The target is a LysM domain-containing protein from flowering plants (Mesangiospermae), and the sequence considered here may represent a single domain of it.

Target sequence: MADGAFFANQKKISPTPQCEAVYGVQAGDTCSGITQMFKLATKLFSDLNPNLVCDKLFVGQWVCTDGEFSS

Starting minibinder, 94 residues: NLSVVERVARRLRKEMNKEEAANLMVRFQMLVLKELIKAGLPDEAAKRSEEKMKELEAQGLSYKEKMIELAKLVLEMLQEKGVDVEEILDEAMQ

Predicted structure:
């Protein structure tokens, strides 16, 4: 009985992403390196950064590295 | 009389000091990226931004100052293609 209810109550769901921290991309960064650096789940990083294209990152691009989300 | 890009940069710098700044910065960046893709510029933006960063590193600017100068470079590229760069910021603030 706890498995489904537990996920439903795990965190407050917001209708839009709520970004709390921003990082500027540096030379040589990859999405994988950034998610490791900030200890982010890959799905969370993707959800916090809509339209981000990981093979087109550029130096000085701002990406969200902390926050919460919902759809 | 400030250029449009300089006016947008000043507004961005002001908003970056607020508690809700991160959401604005991400929304602004995603809209900028969308416009770069539409204009066929993302590879050129990446090339010029990397070169510009090397110049900015030599100047000893703070991290935030460097990010603003890089944003100005990209906004100038978009403006040269006829994009209304002030409208991008206005939309991000909605």
């Amino acid at each position: 009985m706890a498995d489904g209810a537990f996920f439903a109550n795990q965190k407050k769901i917001s209708p839009t992403p709520q970004c709390e921290a921003v990082y500027g991309v540096q030379a040589g960064d990859t999405c994988s390196g950034i998610t490791q650096m900030f200890k982010l789940a890959t799905k969370l990083f993707s959800d916090l950064n809509p339209n981000l294209v990981c093979d087109k990152l550029f130096v000085g691009q701002w990406v969200c590295t902390d926050g919460e989300f919902s759809s | 009389n400030l250029s449009v890009v300089e006016r947008v940069a000043r507004r961005l710098r002001k908003e970056m000091n607020k508690e809700e700044a991160a959401n604005l910065m991400v929304r602004f960046q995603m809209l900028v990226l969308k416009e770069l893709i539409k204009a066929g510029l993302p590879d050129e933006a990446a090339k010029r931004s990397e070169e510009k960063m090397k110049e900015l590193e030599a100047q000893g600017l703070s991290y935030k100052e460097k990010m603003i100068e890089l944003a100005k470079l990209v906004l100038e590229m978009l403006q040269e293609k006829g994009v209304d760069v002030e409208e991008i910021l206005d939309e991000a603030m909605q």

The binding site consists mainly of strands and loops. The target's strands contribute Q18 to G24, G60 to W62, and C64, while its loops supply P50 to L52 and K56 to V59. All structures and binding outcomes described here are computed predictions rather than experimental observations.

In the starting design, binder helix 2 runs across this site from target C19 to F58. Helices 1 and 4 join it around target W62, and helix 3 meets target K56, F58 and V59. Each new design is made from the best one so far, called the template, and is compared with it.

## Design 1: I37E

The edit I37E, in helix 2, is predicted to be helpful. Isoleucine has no stable partner on the target, whereas glutamate forms a salt bridge with target K56. Elsewhere, binder M30 gains a backbone hydrogen bond to target N51, and binder L33 and L70 settle against target N51 and G60, respectively. The new charge pair may help seat the binder along these loops. E37 is carried forward.

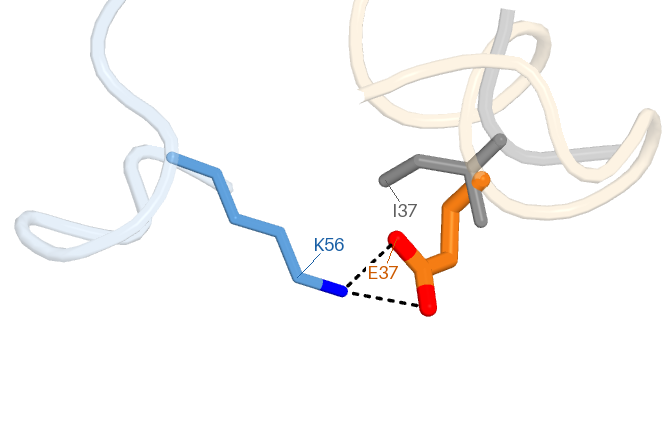
I37E beside target K56, with the old side chain in gray, the new one in orange and the target residue in blue. Here and below, any dashes link polar atoms that lie close in one sampled model; the text goes by what most predictions agree on, which may be fewer bonds.

## Design 2: M25K

M25K, also in helix 2, is predicted to be helpful. Lysine lies against target V22 and W62, just as methionine does, so the contacts alone do not explain the gain. Its methylene groups can cover nonpolar surface while its charged tip stays hydrated, which may suit a partly exposed position. The template now carries I37E/M25K.

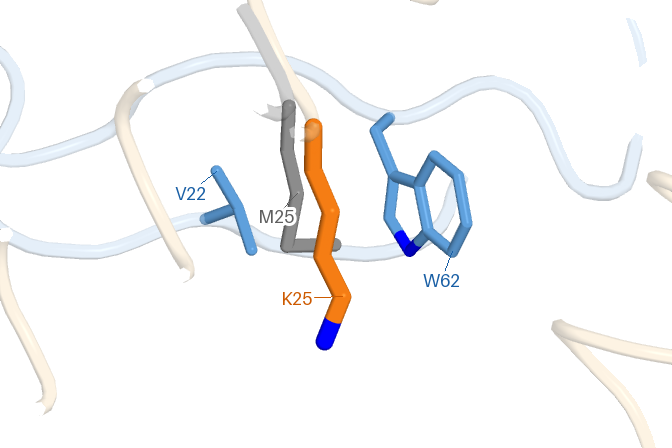
M25K with target V22 and W62.

## Design 3: K25P

The prediction for K25P is that it is very harmful. Whereas the template rests K25 on target V22 and W62, this variant cannot be placed reliably on the target. Proline lacks an amide hydrogen and restricts the backbone, so it probably disturbs helix 2. The template is unchanged.

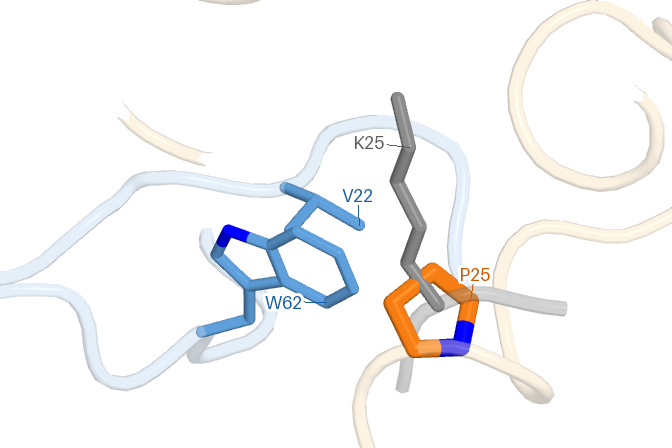
K25P shown near target V22 and W62.

## Design 4: K25E

Reversing the charge with K25E is predicted to be strongly harmful. Glutamate still touches target V22 and W62, but in helix 4, binder L70 loses target V59 and binder V74 loses target F58. Repulsion from target E20, on the same strand as V22, is one possible cause of this shift. K25 stays.

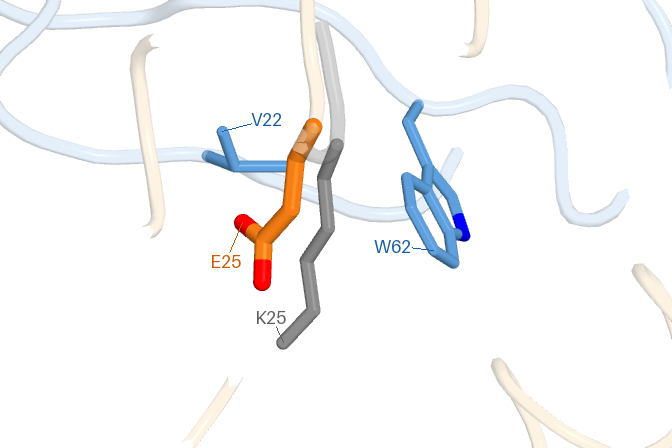
K25E alongside target V22 and W62.

## Design 5: L33N/S49M

Together, L33N/S49M are predicted to be harmful. In helix 2, leucine fits against target L52 and Q61, while asparagine only grazes target F58 and Q61. In helix 3, methionine keeps serine's contact with target F58 and adds V59, but binder V74 loses its hold on F58. Removing nonpolar surface at position 33 is a plausible cause, although crowding by methionine could also contribute. Neither edit is kept.

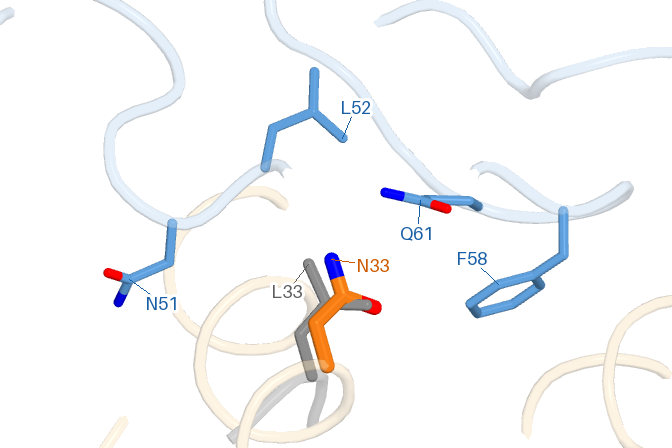
L33N among target N51, L52, F58 and Q61.

## Design 6: K25M/V26W

The helix 2 pair K25M/V26W is predicted to be very harmful. Binder V26 sits on target C19 and C64. Tryptophan retains both, reaches target P17 and P50, and hydrogen bonds to the backbone of target L48. However, binder A22 and N23 stop packing against target C19, although N23 gains a backbone hydrogen bond to it. Binder L12 loses target W62, and the restored M25 touches W62 but not V22.

The bulky indole may win its contacts by displacing its neighbours, but its effect cannot be separated from that of undoing M25K. Both edits are discarded.

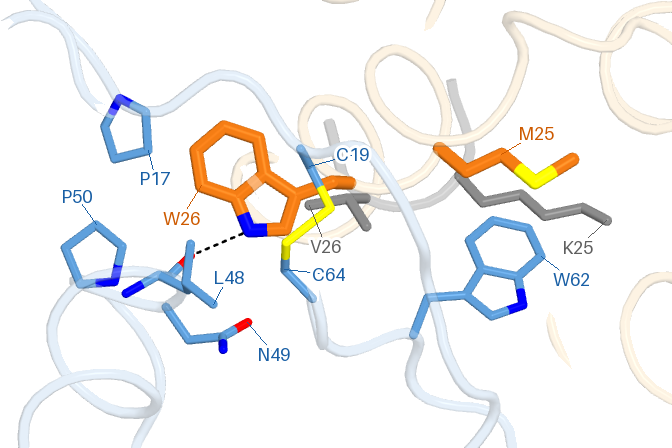
K25M/V26W with target residues including P17, C19, L48, P50, W62 and C64.

## Design 7: L33K

On its own, L33K is predicted to be severely harmful. Leucine contacts target L52 and Q61, but the lysine variant yields no dependable binding arrangement to compare. A likely explanation is the cost of bringing a charge into a sheltered spot beside a target leucine. The template keeps L33.

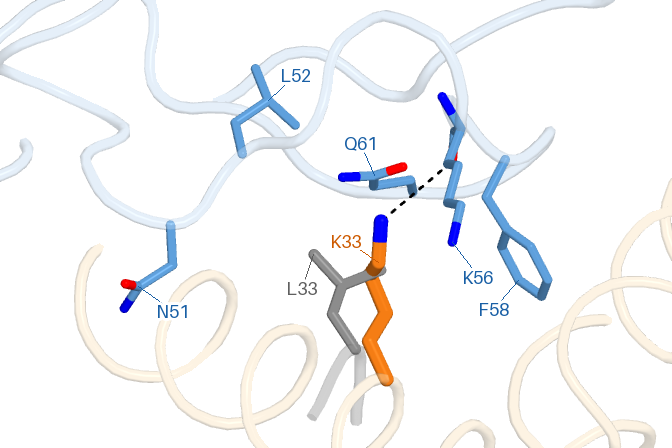
L33K with target N51, L52, K56, F58 and Q61.

## Design 8: Q29N

Shortening an amide side chain in helix 2 through Q29N is predicted to be harmful. Both residues touch target Q61 and W62 and hydrogen bond to the W62 backbone, and binder Y63 even gains packing against target G24. The contacts therefore offer no clear reason. With one methylene fewer, asparagine may make the same bond with poorer geometry. Q29 is retained.

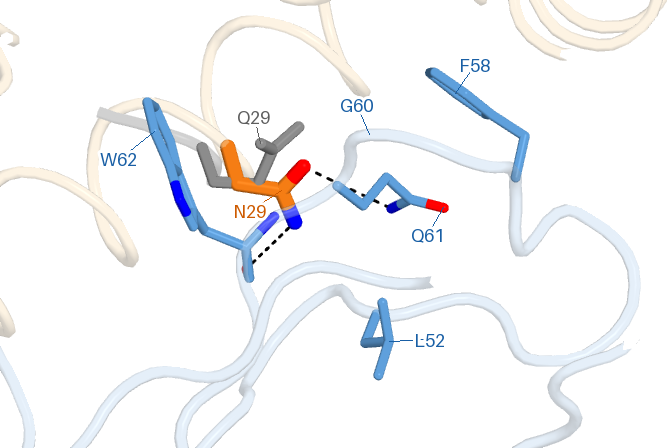
Q29N with target L52, F58, G60, Q61 and W62.

## Design 9: A46G

A46G, in helix 3, is predicted to be harmless, leaving the design about level with the template. Alanine's methyl group meets the ring of target F58, which glycine scarcely reaches. That small contact appears to contribute little. With no gain, the edit is not adopted.

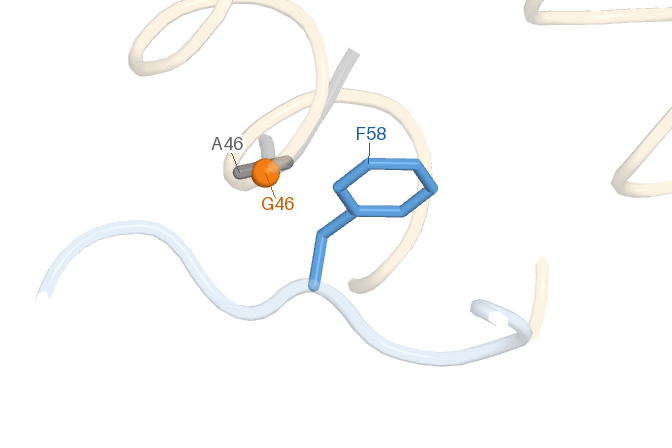
A46G next to target F58.

## Design 10: L70S

In helix 4, L70S is predicted to be neutral. Leucine's packing against target V59 and G60 gives way to a hydrogen bond from serine to the V59 backbone, and binder S49 also gains a bond to that backbone. These polar interactions may offset the lost nonpolar contact. The template retains L70.

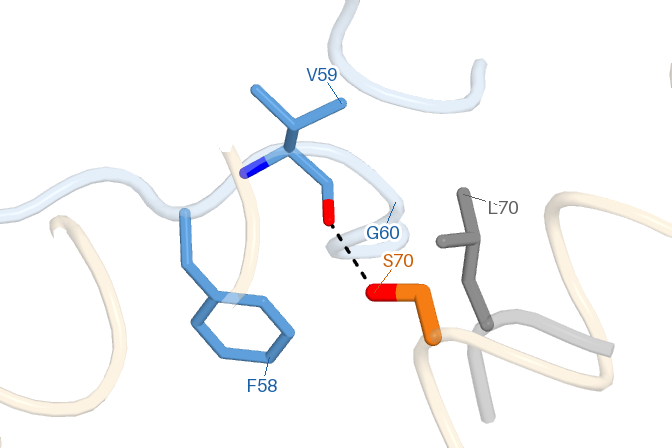
L70S with target F58, V59 and G60.

## Design 11: V26E/M67F

The combination V26E/M67F is predicted to be highly harmful. In the template, V26 covers target C19 and C64, while M67 in helix 4 lies against target G24, G60 and W62. The variant has no trustworthy modelled placement. A carboxylate may be poorly suited to the nonpolar cysteine patch, and a rigid ring may not fit where methionine can flex, but either edit could be responsible. Neither is carried forward.

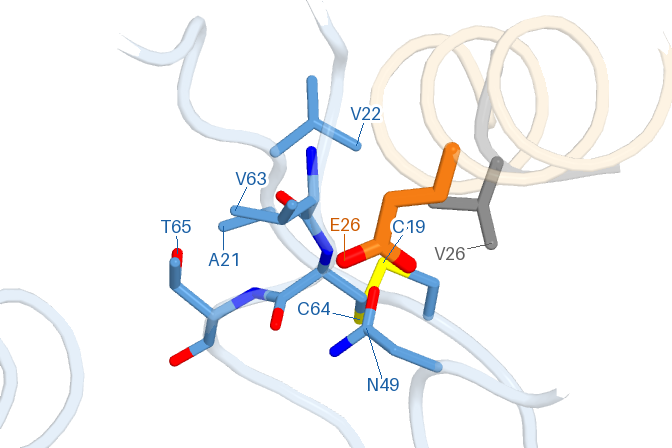
V26E, with the variant laid onto the template's pose, near target residues including C19, A21, V22 and C64.

## Design 12: K25L

Introducing leucine with K25L is predicted to be harmful. Contacts with target V22 and W62 persist, while binder L12 loses W62 and binder Y63 gains packing on target G24. The branched side chain may disturb the arrangement around the tryptophan, and extra hydrophobicity here brings no evident reward. Lysine remains in the template.

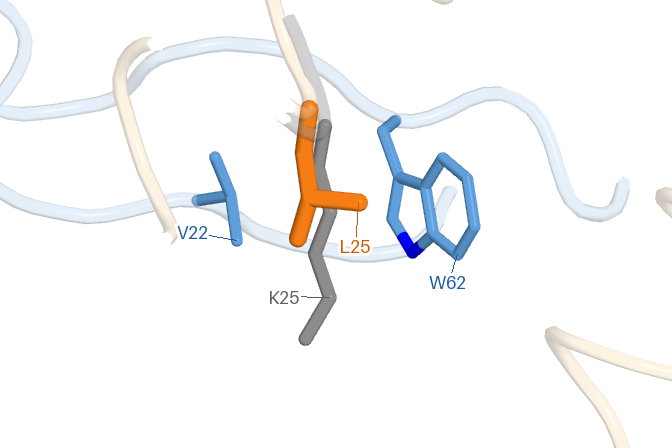
K25L beside target V22 and W62.

## Design 13: K25I/S49I

K25I/S49I is predicted to be very harmful. The template places K25 against target V22 and W62 and S49 against target F58, whereas the variant's position on the target is uncertain. Isoleucine branches close to the backbone and could be awkward to accommodate at either helical site. The two effects cannot be separated, and both edits are dropped.

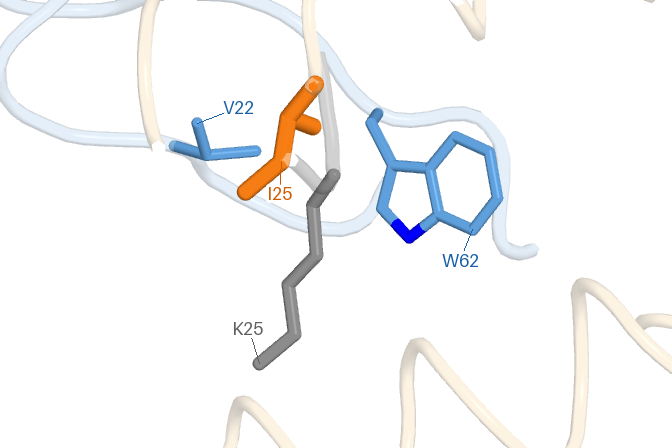
K25I with target V22 and W62.

## Design 14: K34R/A45I

The paired edits K34R/A45I are predicted to be helpful. Neither original residue contacts the target consistently. Arginine in helix 2 now brushes target N51, isoleucine in helix 3 packs against target F58, and binder S49 gains a hydrogen bond to the backbone of target V59. Added nonpolar cover for the phenyl ring is a reasonable interpretation, though the gain belongs to the pair. Both edits join I37E/M25K in the template.

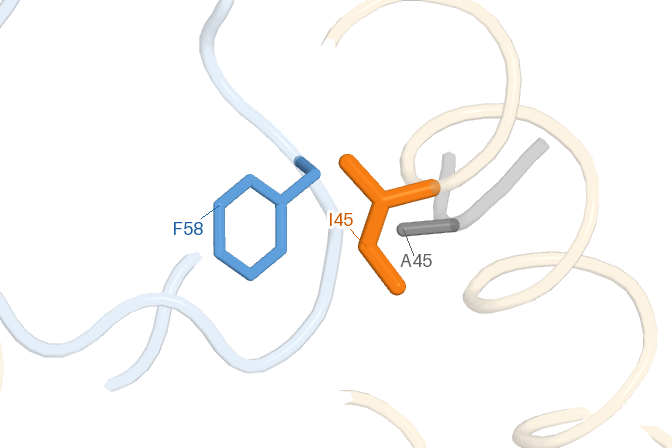
A45I beside target F58.

## Design 15: K25P

Repeated on the updated template, K25P is again predicted to be very harmful. This time a complex can be modelled, in which proline keeps lysine's contact with target W62 but loses V22. A similar penalty in two backgrounds supports the inference that helix 2 tolerates proline poorly here. The edit is rejected.

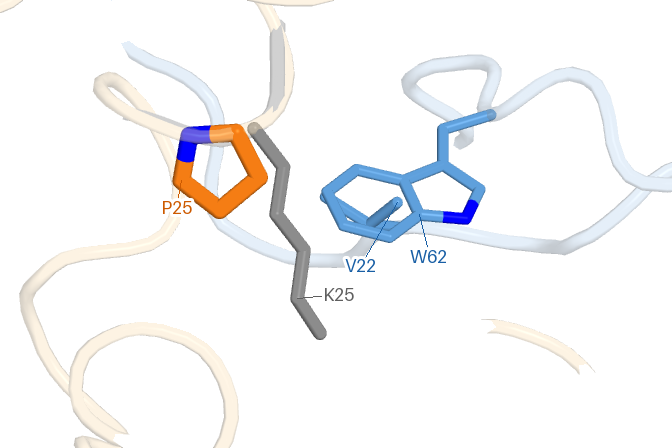
K25P in this design, with target V22 and W62.

## Design 16: K25A/R34K

K25A/R34K is predicted to be harmless, with little net change. Alanine touches target W62 but no longer V22, and lysine at position 34 skims target N51 much as arginine does. Binder A71 gains contact with target W62 as binder M16 and M67 lose it, and binder Q29 loses target Q61. Neither K25 nor R34 appears indispensable in this background, although the edits could offset each other. The template stands.

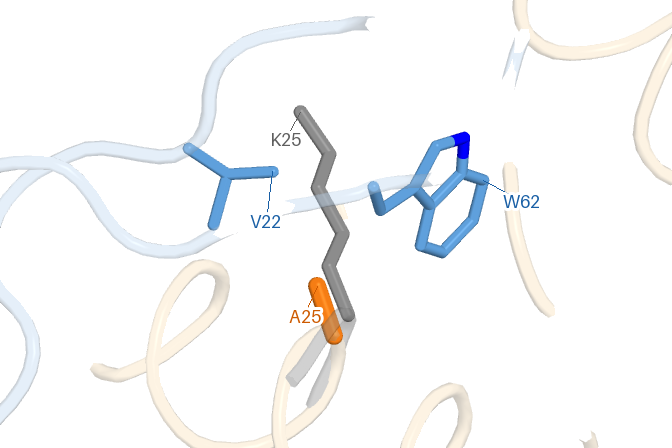
K25A with target V22 and W62.

## The final design and its interface

The best design overall is design 14, which carries M25K/K34R/I37E/A45I and is predicted to be far better than the starting binder.

Final sequence: NLSVVERVARRLRKEMNKEEAANLKVRFQMLVLRELEKAGLPDEIAKRSEEKMKELEAQGLSYKEKMIELAKLVLEMLQEKGVDVEEILDEAMQ

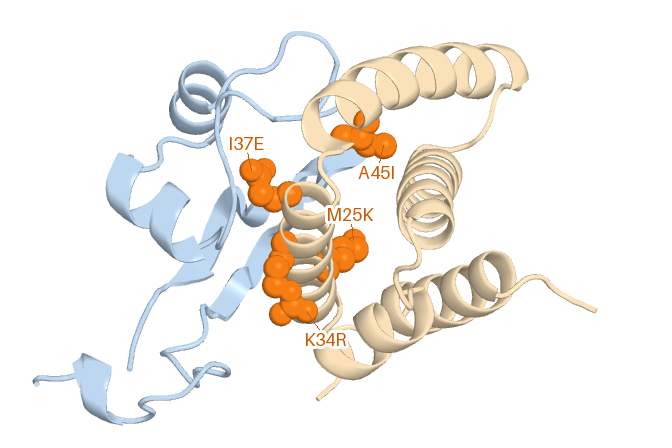
The whole final complex, with the target in pale blue, the binder in pale orange and the side chains that differ from the start as orange spheres.

The predictions favor an unbroken helix 2 laid across the target's strands, with binder L12, M16, F28 and M67 gathered around target W62. Along that helix, they favor a compact nonpolar residue at position 26 against target C19 and C64, although this rests on paired edits. They also favor glutamine at 29 for the backbone of target W62, leucine at 33 beside target L52, and glutamate at 37 opposite target K56. At binder position 25, lysine is preferred to methionine, leucine and glutamate, while alanine is tolerated alongside R34K.

Around target F58 and V59, the predictions favor nonpolar cover from binder I45, tested only together with R34, and allow smaller residues at binder positions 46 and 70. They argue against proline or a negative charge at 25, a shorter amide at 29 and lysine at 33. More tentatively, because other edits accompany them, they also disfavor a bulky or acidic residue at 26, asparagine at 33 and large nonpolar residues at 49.